# Designing a minibinder against a fungal enoyl reductase domain

A patch of protein surface made largely of loops poses a double chemical problem: its nonpolar side chains need covering, while its exposed backbone groups need hydrogen-bond partners to replace water. Here the patch belongs to an enoyl reductase domain-containing protein from leotiomyceta, and the binder is a helical protein of 79 residues. All structures and binding outcomes below are computed, not measured.

Target sequence: MAEIEIPKQGLAGVCVNEGPDFRVEVQMVDVPEPKDGELLLRLNATGLCMSDVHFMMNDWAVPPMSTFGTKCAGHEGAGVVVKVGNNVQGWKVGDRAGIKPLWDVCHNCEECFTGRDNYCQKGVYTGLVAEGSYRQYVTSPAIYTSRIPDGVPDEVAGPIMCSASTMHRALIDSGLKAGNWVVFPGGGGGVGIQGVQLAKAMGMRPIVIDSGEAKKELCMKLGAEEFVDFKEHADVAARVKEVAGGIGAHGVLVTAYQAYKDAIPFIGDRIGGRIMCIALPPAGEINIGADPSHFAFKNLHIIGSLVGTMQDTAATLDYARRGLLQGVAEVRGISRFNESVQALRRGEVAGRIVIDFNKE

Starting binder: RDLSPEEKKQVLKNFREYVEKLENYDDGLAIKFMRMVFSHVGLDDEELVKKYYDIYQGGDPEEAKKKKAEFLDEVIAEL

Predicted structure:
Amino acid sequence: MAEIEIPKQGLAGVCVNEGPDFRVEVQMVDVPEPKDGELLLRLNATGLCMSDVHFMMNDWAVPPMSTFGTKCAGHEGAGVVVKVGNNVQGWKVGDRAGIKPLWDVCHNCEECFTGRDNYCQKGVYTGLVAEGSYRQYVTSPAIYTSRIPDGVPDEVAGPIMCSASTMHRALIDSGLKAGNWVVFPGGGGGVGIQGVQLAKAMGMRPIVIDSGEAKKELCMKLGAEEFVDFKEHADVAARVKEVAGGIGAHGVLVTAYQAYKDAIPFIGDRIGGRIMCIALPPAGEINIGADPSHFAFKNLHIIGSLVGTMQDTAATLDYARRGLLQGVAEVRGISRFNESVQALRRGEVAGRIVIDFNKE
Amino acid sequence: RDLSPEEKKQVLKNFREYVEKLENYDDGLAIKFMRMVFSHVGLDDEELVKKYYDIYQGGDPEEAKKKKAEFLDEVIAEL
Repeated sequence: MAEIEIPKQGLAGVCVNEGPDFRVEVQMVDVPEPKDGELLLRLNATGLCMSDVHFMMNDWAVPPMSTFGTKCAGHEGAGVVVKVGNNVQGWKVGDRAGIKPLWDVCHNCEECFTGRDNYCQKGVYTGLVAEGSYRQYVTSPAIYTSRIPDGVPDEVAGPIMCSASTMHRALIDSGLKAGNWVVFPGGGGGVGIQGVQLAKAMGMRPIVIDSGEAKKELCMKLGAEEFVDFKEHADVAARVKEVAGGIGAHGVLVTAYQAYKDAIPFIGDRIGGRIMCIALPPAGEINIGADPSHFAFKNLHIIGSLVGTMQDTAATLDYARRGLLQGVAEVRGISRFNESVQALRRGEVAGRIVIDFNKE
Repeated sequence: RDLSPEEKKQVLKNFREYVEKLENYDDGLAIKFMRMVFSHVGLDDEELVKKYYDIYQGGDPEEAKKKKAEFLDEVIAEL
């Protein structure tokens, strides 16, 4: 019930030296004013995502943040509404809210009308085009701001805005069913471990392919039925086949782009297999496909998937509220912001890191 | 969206530099990102998109990249 006071400036992790030598520098930046249809959020937590690293490094084939004058990356923010702009319905100061990868869309194209607004050709992306969640105070259009239900802590809700929501969309579009074997290459990472829990909650049988005792312990704790350490098996696909009833997996959710070459082998002899292309490799480096006879005779499917919709985020938050998606975040204070981003870049993170703006 | 004329020019100049420096530029993604950038600077004009698309009918990726940059120079000059 305390009155929310809005300071003139707030904390931010600003991208400096954009490119291969980027770093995140903690600064005080001006608090923005929400425009018509927008909310001003005070974030308590921001999850760290590999896409943040890619935007700051500019190693994807996308325009860099500097193209748009954007200083702060991040699209996994959770906090509260502190100011409501004009012409906003259904929001009030104090409501819990999350900011997600898709900041806005055109609202007037085939994609927007058919439940595929995450593919809008005029999409505005948080932490690339619009200022992102690496700042304590950020604006978000009310129509594209997610409500955080009671019972979901901000450090859980943050990563749900991107990684868990992405996994939910991919699982829904996969057509996989309860009882199916589903392989998560890189499933001990921040995106994959969200998918493992969701797949388990949907009644599937997750097989994680990763390496290291910390990732194994995490994955098994959170619902993996099997963990295959790729350093311990000369033929990982043969081990997957053995685990998956001597046949192969029903699906593969590719969350580590190095694993695209193995996705079809992981399906093996399974009829009706589903491969979900989620991880984005460097431009031009990776191709996936096979002889058309394999597609025809085995009913093989290779399907693209990009982020989640507002509904995917809402559904995933409900899984978390019900105790079916547990937080995997290591929470760190702002003094460790750059250290944490660089550790993520180097692949040294099991699960997810969340920065708490209220902690040193 | 509430960019000054000078800010709009700077966004387009930044994008032009990005396009020119790309390796393995993919024409399909180039159209998507051009739409995103044009929308951001308030040039949400399907005639401009059509002109950009028509440039790509040549087929050579490196030549298309150069022509895209030249097109952006023309757009900037008209702001």

Initially, the binder's first helix lays Val11, Asn14, Phe15 and Tyr18 along the target stretch from Ala61 to Phe68. From its second helix, Phe33, Met36, Val37 and His40 meet the same stretch, with Met36 also reaching target Tyr125 and Val129. Each mutant is made from, and compared with, the current lead, the best design up to that point.

## 1. F15R

From what the model says, F15R likely diminishes binding. The binder's Phe15, in helix 1, rests on target Pro63, whereas the arginine mutant has no reliably predicted placement. An aromatic face suits proline's nonpolar ring, and a flexible, charged side chain is probably a poor substitute.

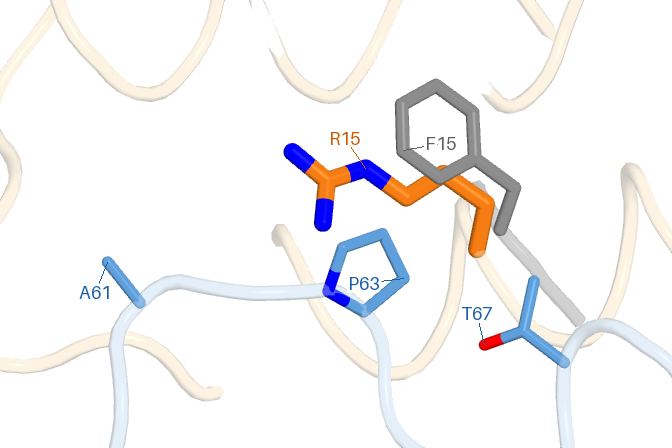
F15R near target Ala61, Pro63 and Thr67, with the old side chain gray, the new one orange and target residues blue. These views use one predicted model apiece and draw its polar contacts as dashes; the text follows the consensus of the predictions, so the two can differ.

## 2. F33L and V37Y

The predicted outcome of F33L with V37Y is essentially no change in target engagement. In helix 2, Phe33 covers target Ala61, Val62 and Pro63, but leucine keeps only Pro63. Val37 touches target Phe68; tyrosine adds Pro63 and a hydrogen bond to Thr67. The binder shifts, and its Phe15 leaves Pro63. Gains and losses plausibly cancel.

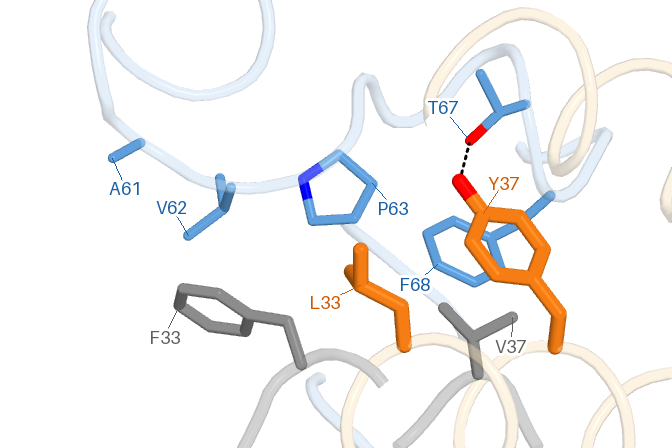
V37Y and F33L beside target Ala61, Val62, Pro63, Thr67 and Phe68.

## 3. E46D

With E46D, modelled binding persists about unchanged. Both glutamate and the shorter aspartate only graze target Lys122 from helix 3. Shortening so peripheral a side chain while keeping its charge seems to matter little.

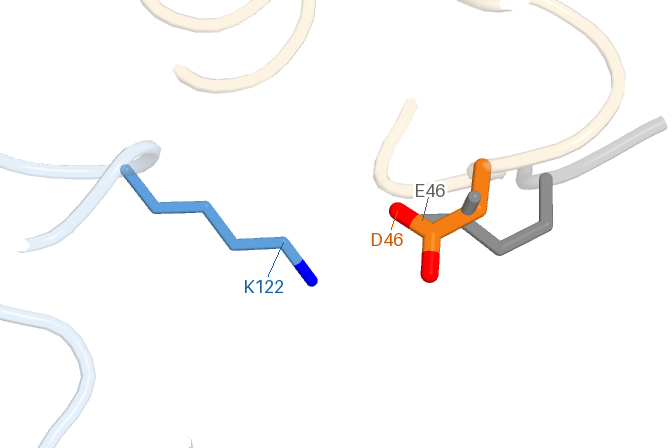
E46D near target Lys122.

## 4. N14H and F33Y

Carrying N14H and F33Y, the predicted complex appears less stable than the current lead's. The binder's Asn14, in helix 1, hydrogen-bonds to the backbone of target Ser66 and Thr67, but histidine keeps only the Ser66 bond. Tyr33 retains target Val62 and Pro63 while losing Ala61. Binder Tyr18 also loses its bond to the Val62 backbone. Poorer backbone pairing may contribute, though either mutation could be responsible.

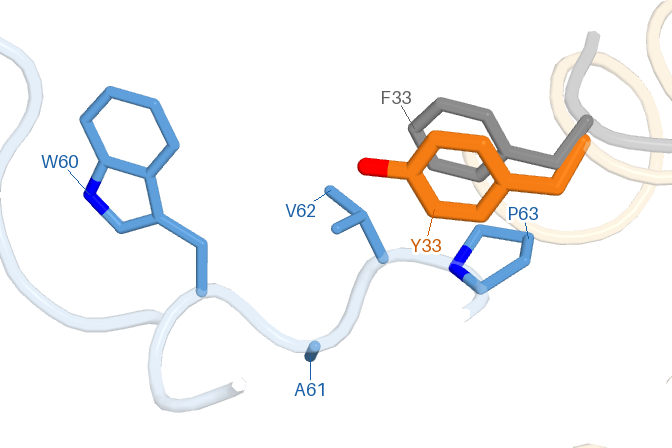
F33Y beside target Trp60, Ala61, Val62 and Pro63.

## 5. Y18M and R35Q

The Y18M, R35Q mutant is expected to be a weaker binder than the current lead. Tyr18 hydrogen-bonds from helix 1 to the backbone of target Ala61 and Val62. Methionine still lies against target Pro63 and Pro64, but has no hydroxyl to make those bonds. In helix 2, replacing Arg35 with glutamine removes a contact with target Gln121. Either loss could account for the decline.

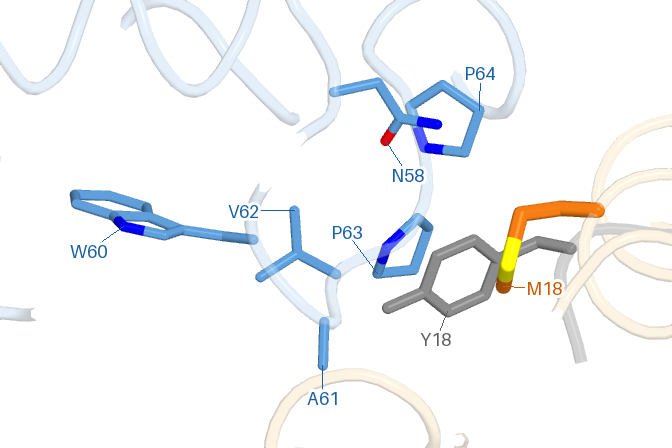
Y18M beside target Asn58 and the stretch from Trp60 to Pro64.

## 6. F15V and S39K

Predicted affinity with F15V and S39K falls far below the current lead's. The model finds no dependable binding arrangement. Valine offers less surface than phenylalanine for covering target Pro63, and replacing Ser39 in helix 2 puts a positive charge near target Lys122. Lost packing and repulsion are both plausible causes.

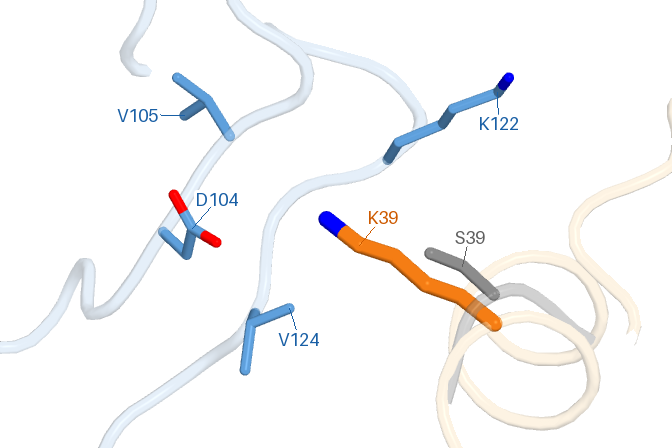
S39K near target Asp104, Val105, Lys122 and Val124.

## 7. N14E and H40A

According to the model, N14E with H40A likely diminishes binding severely. The mutant cannot be placed with confidence. Unlike asparagine, charged glutamate cannot donate side-chain hydrogen bonds to the target backbone at Ser66 and Thr67. Alanine removes the helix 2 ring that lies on target Phe68 and Val129. This pair does not reveal which change matters more.

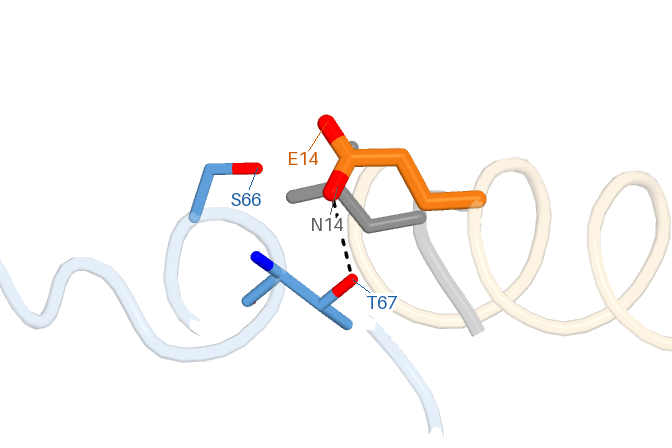
N14E beside target Ser66 and Thr67.

## 8. S39D and H40V

The computed outcome of S39D with H40V is a loss of target engagement. Aspartate, like serine, only brushes target Lys122, so the opposite charges form no salt bridge. Valine scarcely reaches target Phe68 and Val129, which histidine covers. Binder Asn14 and Tyr18 also lose backbone bonds to target Thr67 and Val62, suggesting a generally looser fit.

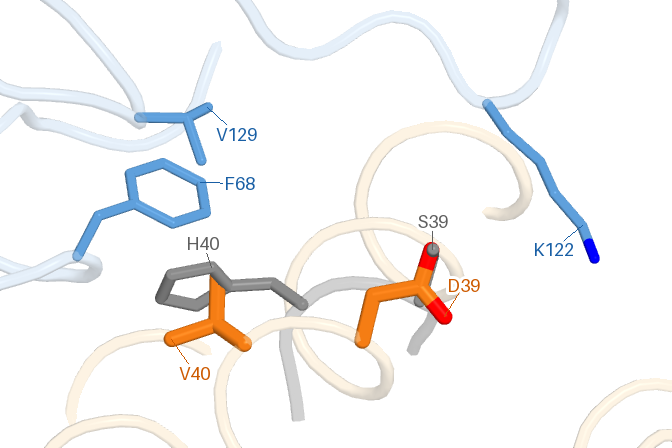
H40V and S39D near target Phe68, Lys122 and Val129.

## 9. F33W

With F33W, modelled binding improves on the current lead's. Tryptophan gives up target Ala61 but keeps Val62 and Pro63 and extends to Phe68, Tyr125 and Leu128. Its larger ring seems to bridge nonpolar groups from separate target segments. Elsewhere, binder Asp45 gains a salt bridge with target Lys122. This mutant becomes the current lead.

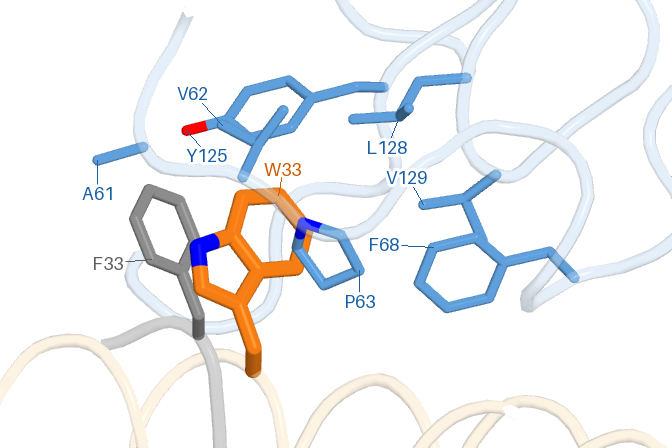
F33W among target Ala61, Val62, Pro63, Phe68, Tyr125, Leu128 and Val129.

## 10. V11Y

Carrying V11Y, the modelled complex appears far less stable than the current lead's. In helix 1, valine touches target Phe68, while tyrosine spreads over Thr67, Phe68 and Gly69. However, binder Trp33 loses Phe68, and binder Met36 loses target Val124 and Val129. The added bulk may disturb the seating of helix 2.

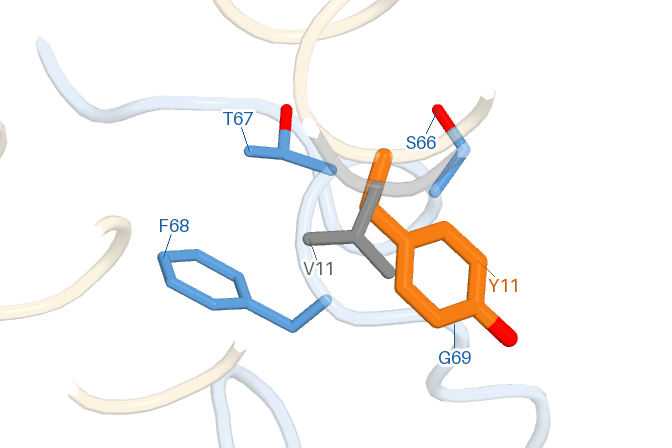
V11Y beside target Ser66, Thr67, Phe68 and Gly69.

## 11. E23P

The E23P mutant is predicted to be a weaker binder than the current lead. Neither side chain makes lasting contact with the target from this loop between helices 1 and 2, yet binder Val11 loses target Phe68. Proline's restricted backbone might alter how the helices sit, but the contacts do not establish a cause.

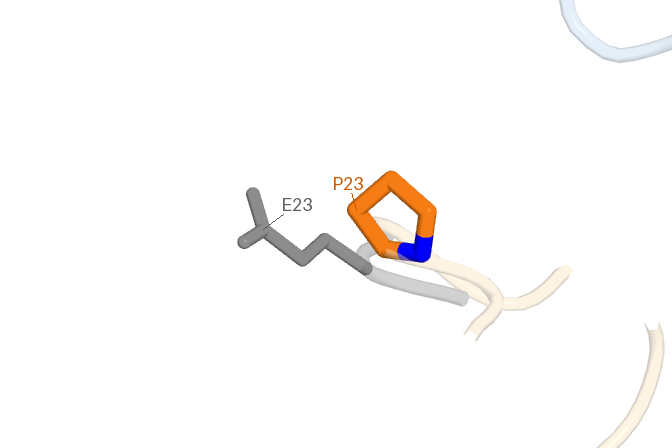
E23P, with no target residue close enough to be drawn.

## 12. W33K and A69L

Computed affinity with W33K and A69L improves over the current lead's. The binder shifts, and Lys33 trades tryptophan's contacts with target Phe68, Tyr125 and Leu128 for Ala61 and a hydrogen bond to Asn58, keeping Val62 and Pro63. Lysine seems suited to this, having a nonpolar stem and a polar tip. Binder Tyr18 now also bonds to Asn58, while binder Leu29 meets Ala61 and Arg1 meets target Trp103.

Binder position 69, in helix 4, has no persistent target contact as alanine or leucine, though an indirect contribution remains possible. Both mutations are carried forward.

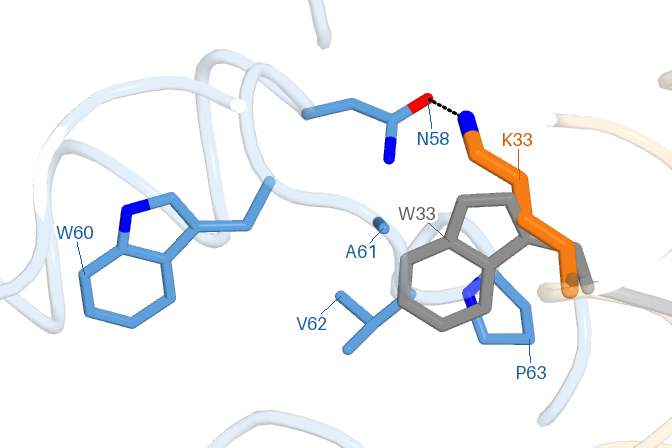
W33K beside target Asn58 and Trp60 through Pro63, with the old binder laid onto the new pose.

## 13. M36I

From what the model says, M36I likely has little effect on binding. Methionine and isoleucine both rest on target Val62 and Pro63 from helix 2. Similar size and nonpolar character apparently give an equivalent fit, and the current lead keeps Met36.

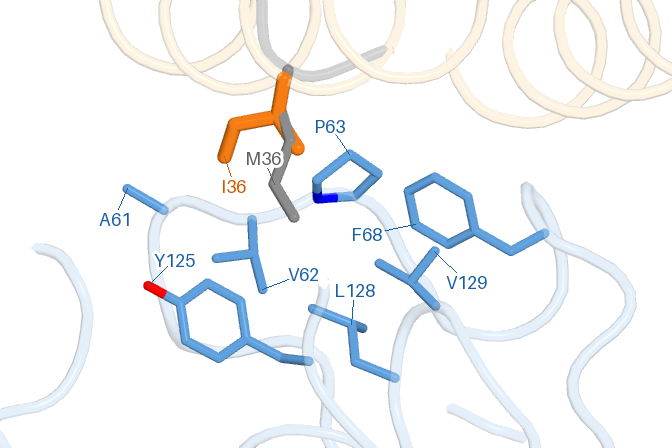
M36I near target Val62, Pro63, Phe68, Tyr125, Leu128 and Val129.

## 14. M36F and H40A

The predicted outcome of M36F with H40A is improved target engagement. Phenylalanine keeps target Val62 and Pro63 and adds Phe68, Tyr125, Leu128 and Val129, much of the surface that Trp33 covered earlier. Ala40 keeps Phe68 but gives up histidine's contact with Val129. Binder Val11 regains Phe68, while binder Asp44 loses its salt bridge with target Lys122.

One helical turn from position 36, the small alanine may leave room for the ring, although neither mutation is tested alone. H40A also appears in mutant 7, so its effect may depend on its companions. This pair enters the current lead.

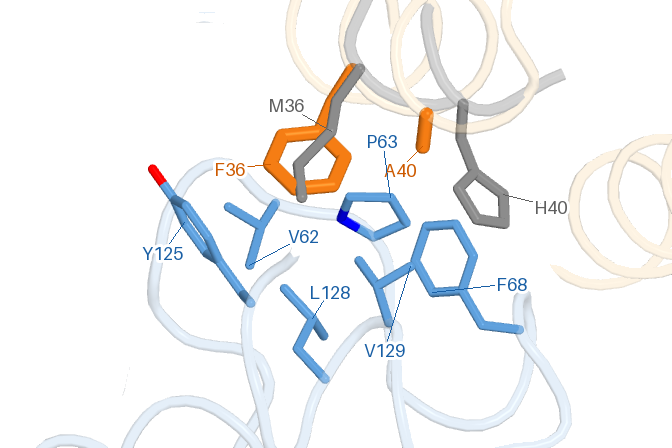
M36F and H40A among target Val62, Pro63, Phe68, Tyr125, Leu128 and Val129.

## 15. V37Y

With V37Y, modelled binding deteriorates sharply from the current lead's. Val37 now sits against target Pro63, and tyrosine leaves the model without a credible complex. The same mutation is tolerated beside Leu33 in mutant 2, so the shifted interface, now containing Phe36, may lack room for another ring.

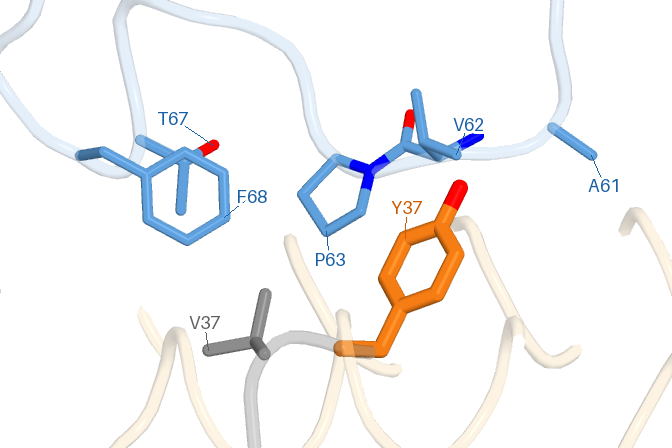
V37Y near target Ala61, Val62, Pro63, Thr67 and Phe68.

## 16. E7D and Y18Q

Carrying E7D and Y18Q, the predicted complex appears less stable than the current lead's. In helix 1, aspartate loses Glu7's faint contact with target Lys35. Gln18 keeps target Pro64 but exchanges tyrosine's hydrogen bond to Asn58 for bonds to Ser66 and Thr67, and binder Phe15 leaves target Pro63. The new bonds apparently fail to compensate, though E7D may share responsibility.

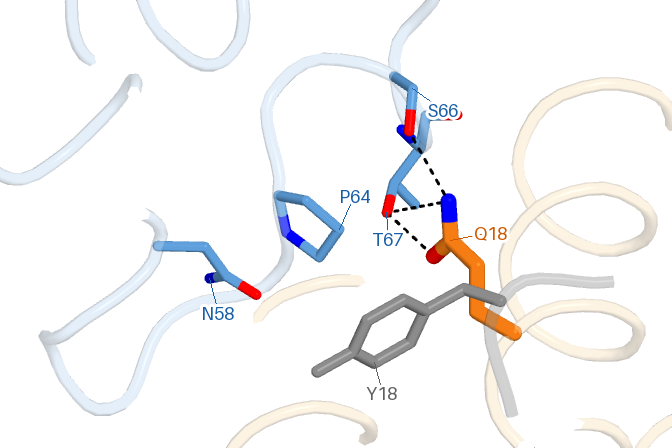
Y18Q near target Asn58, Pro64, Ser66 and Thr67.

## What this target asks of a binder

The best design overall is mutant 14, which differs from the start by F33K, M36F, H40A and A69L. It has a confidently modelled interface and is predicted to bind far better than the starting design.

Final binder: RDLSPEEKKQVLKNFREYVEKLENYDDGLAIKKMRFVFSAVGLDDEELVKKYYDIYQGGDPEEAKKKKLEFLDEVIAEL

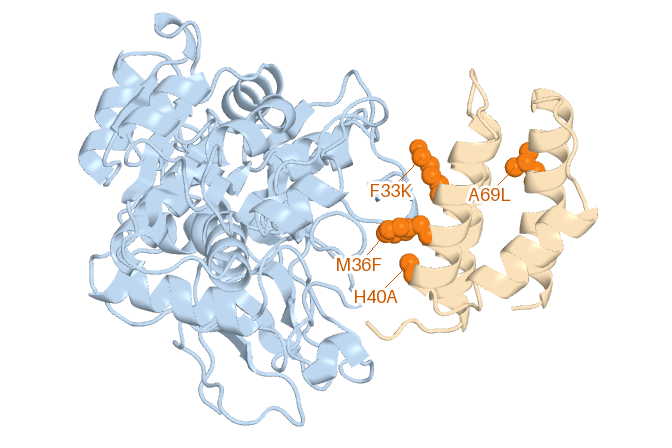
The whole final complex, with the target pale blue, the binder pale orange and side chains that differ from the start as orange spheres.

The predictions favor an aromatic ring on helix 2 that joins target Val62, Pro63 and Phe68 to Tyr125 and Leu128. Binder Trp33 supplies it in one arrangement, and Phe36, accompanied by a small Ala40, in the final one. On helix 1, they favor keeping Phe15 against target Pro63.

Around this nonpolar center, the preferred designs have well-placed hydrogen-bonding groups: binder Asn14 for the target backbone at Ser66 and Thr67, and binder Tyr18 and Lys33 for target Asn58. Support for these comes from paired mutations, so their individual contributions remain uncertain.

In the later designs, the predictions favor compact valines at binder positions 11 and 37 over bulky tyrosines. They also argue against arginine at position 15 and proline at position 23. A side chain that gains contacts is worth having only if its neighbors still fit.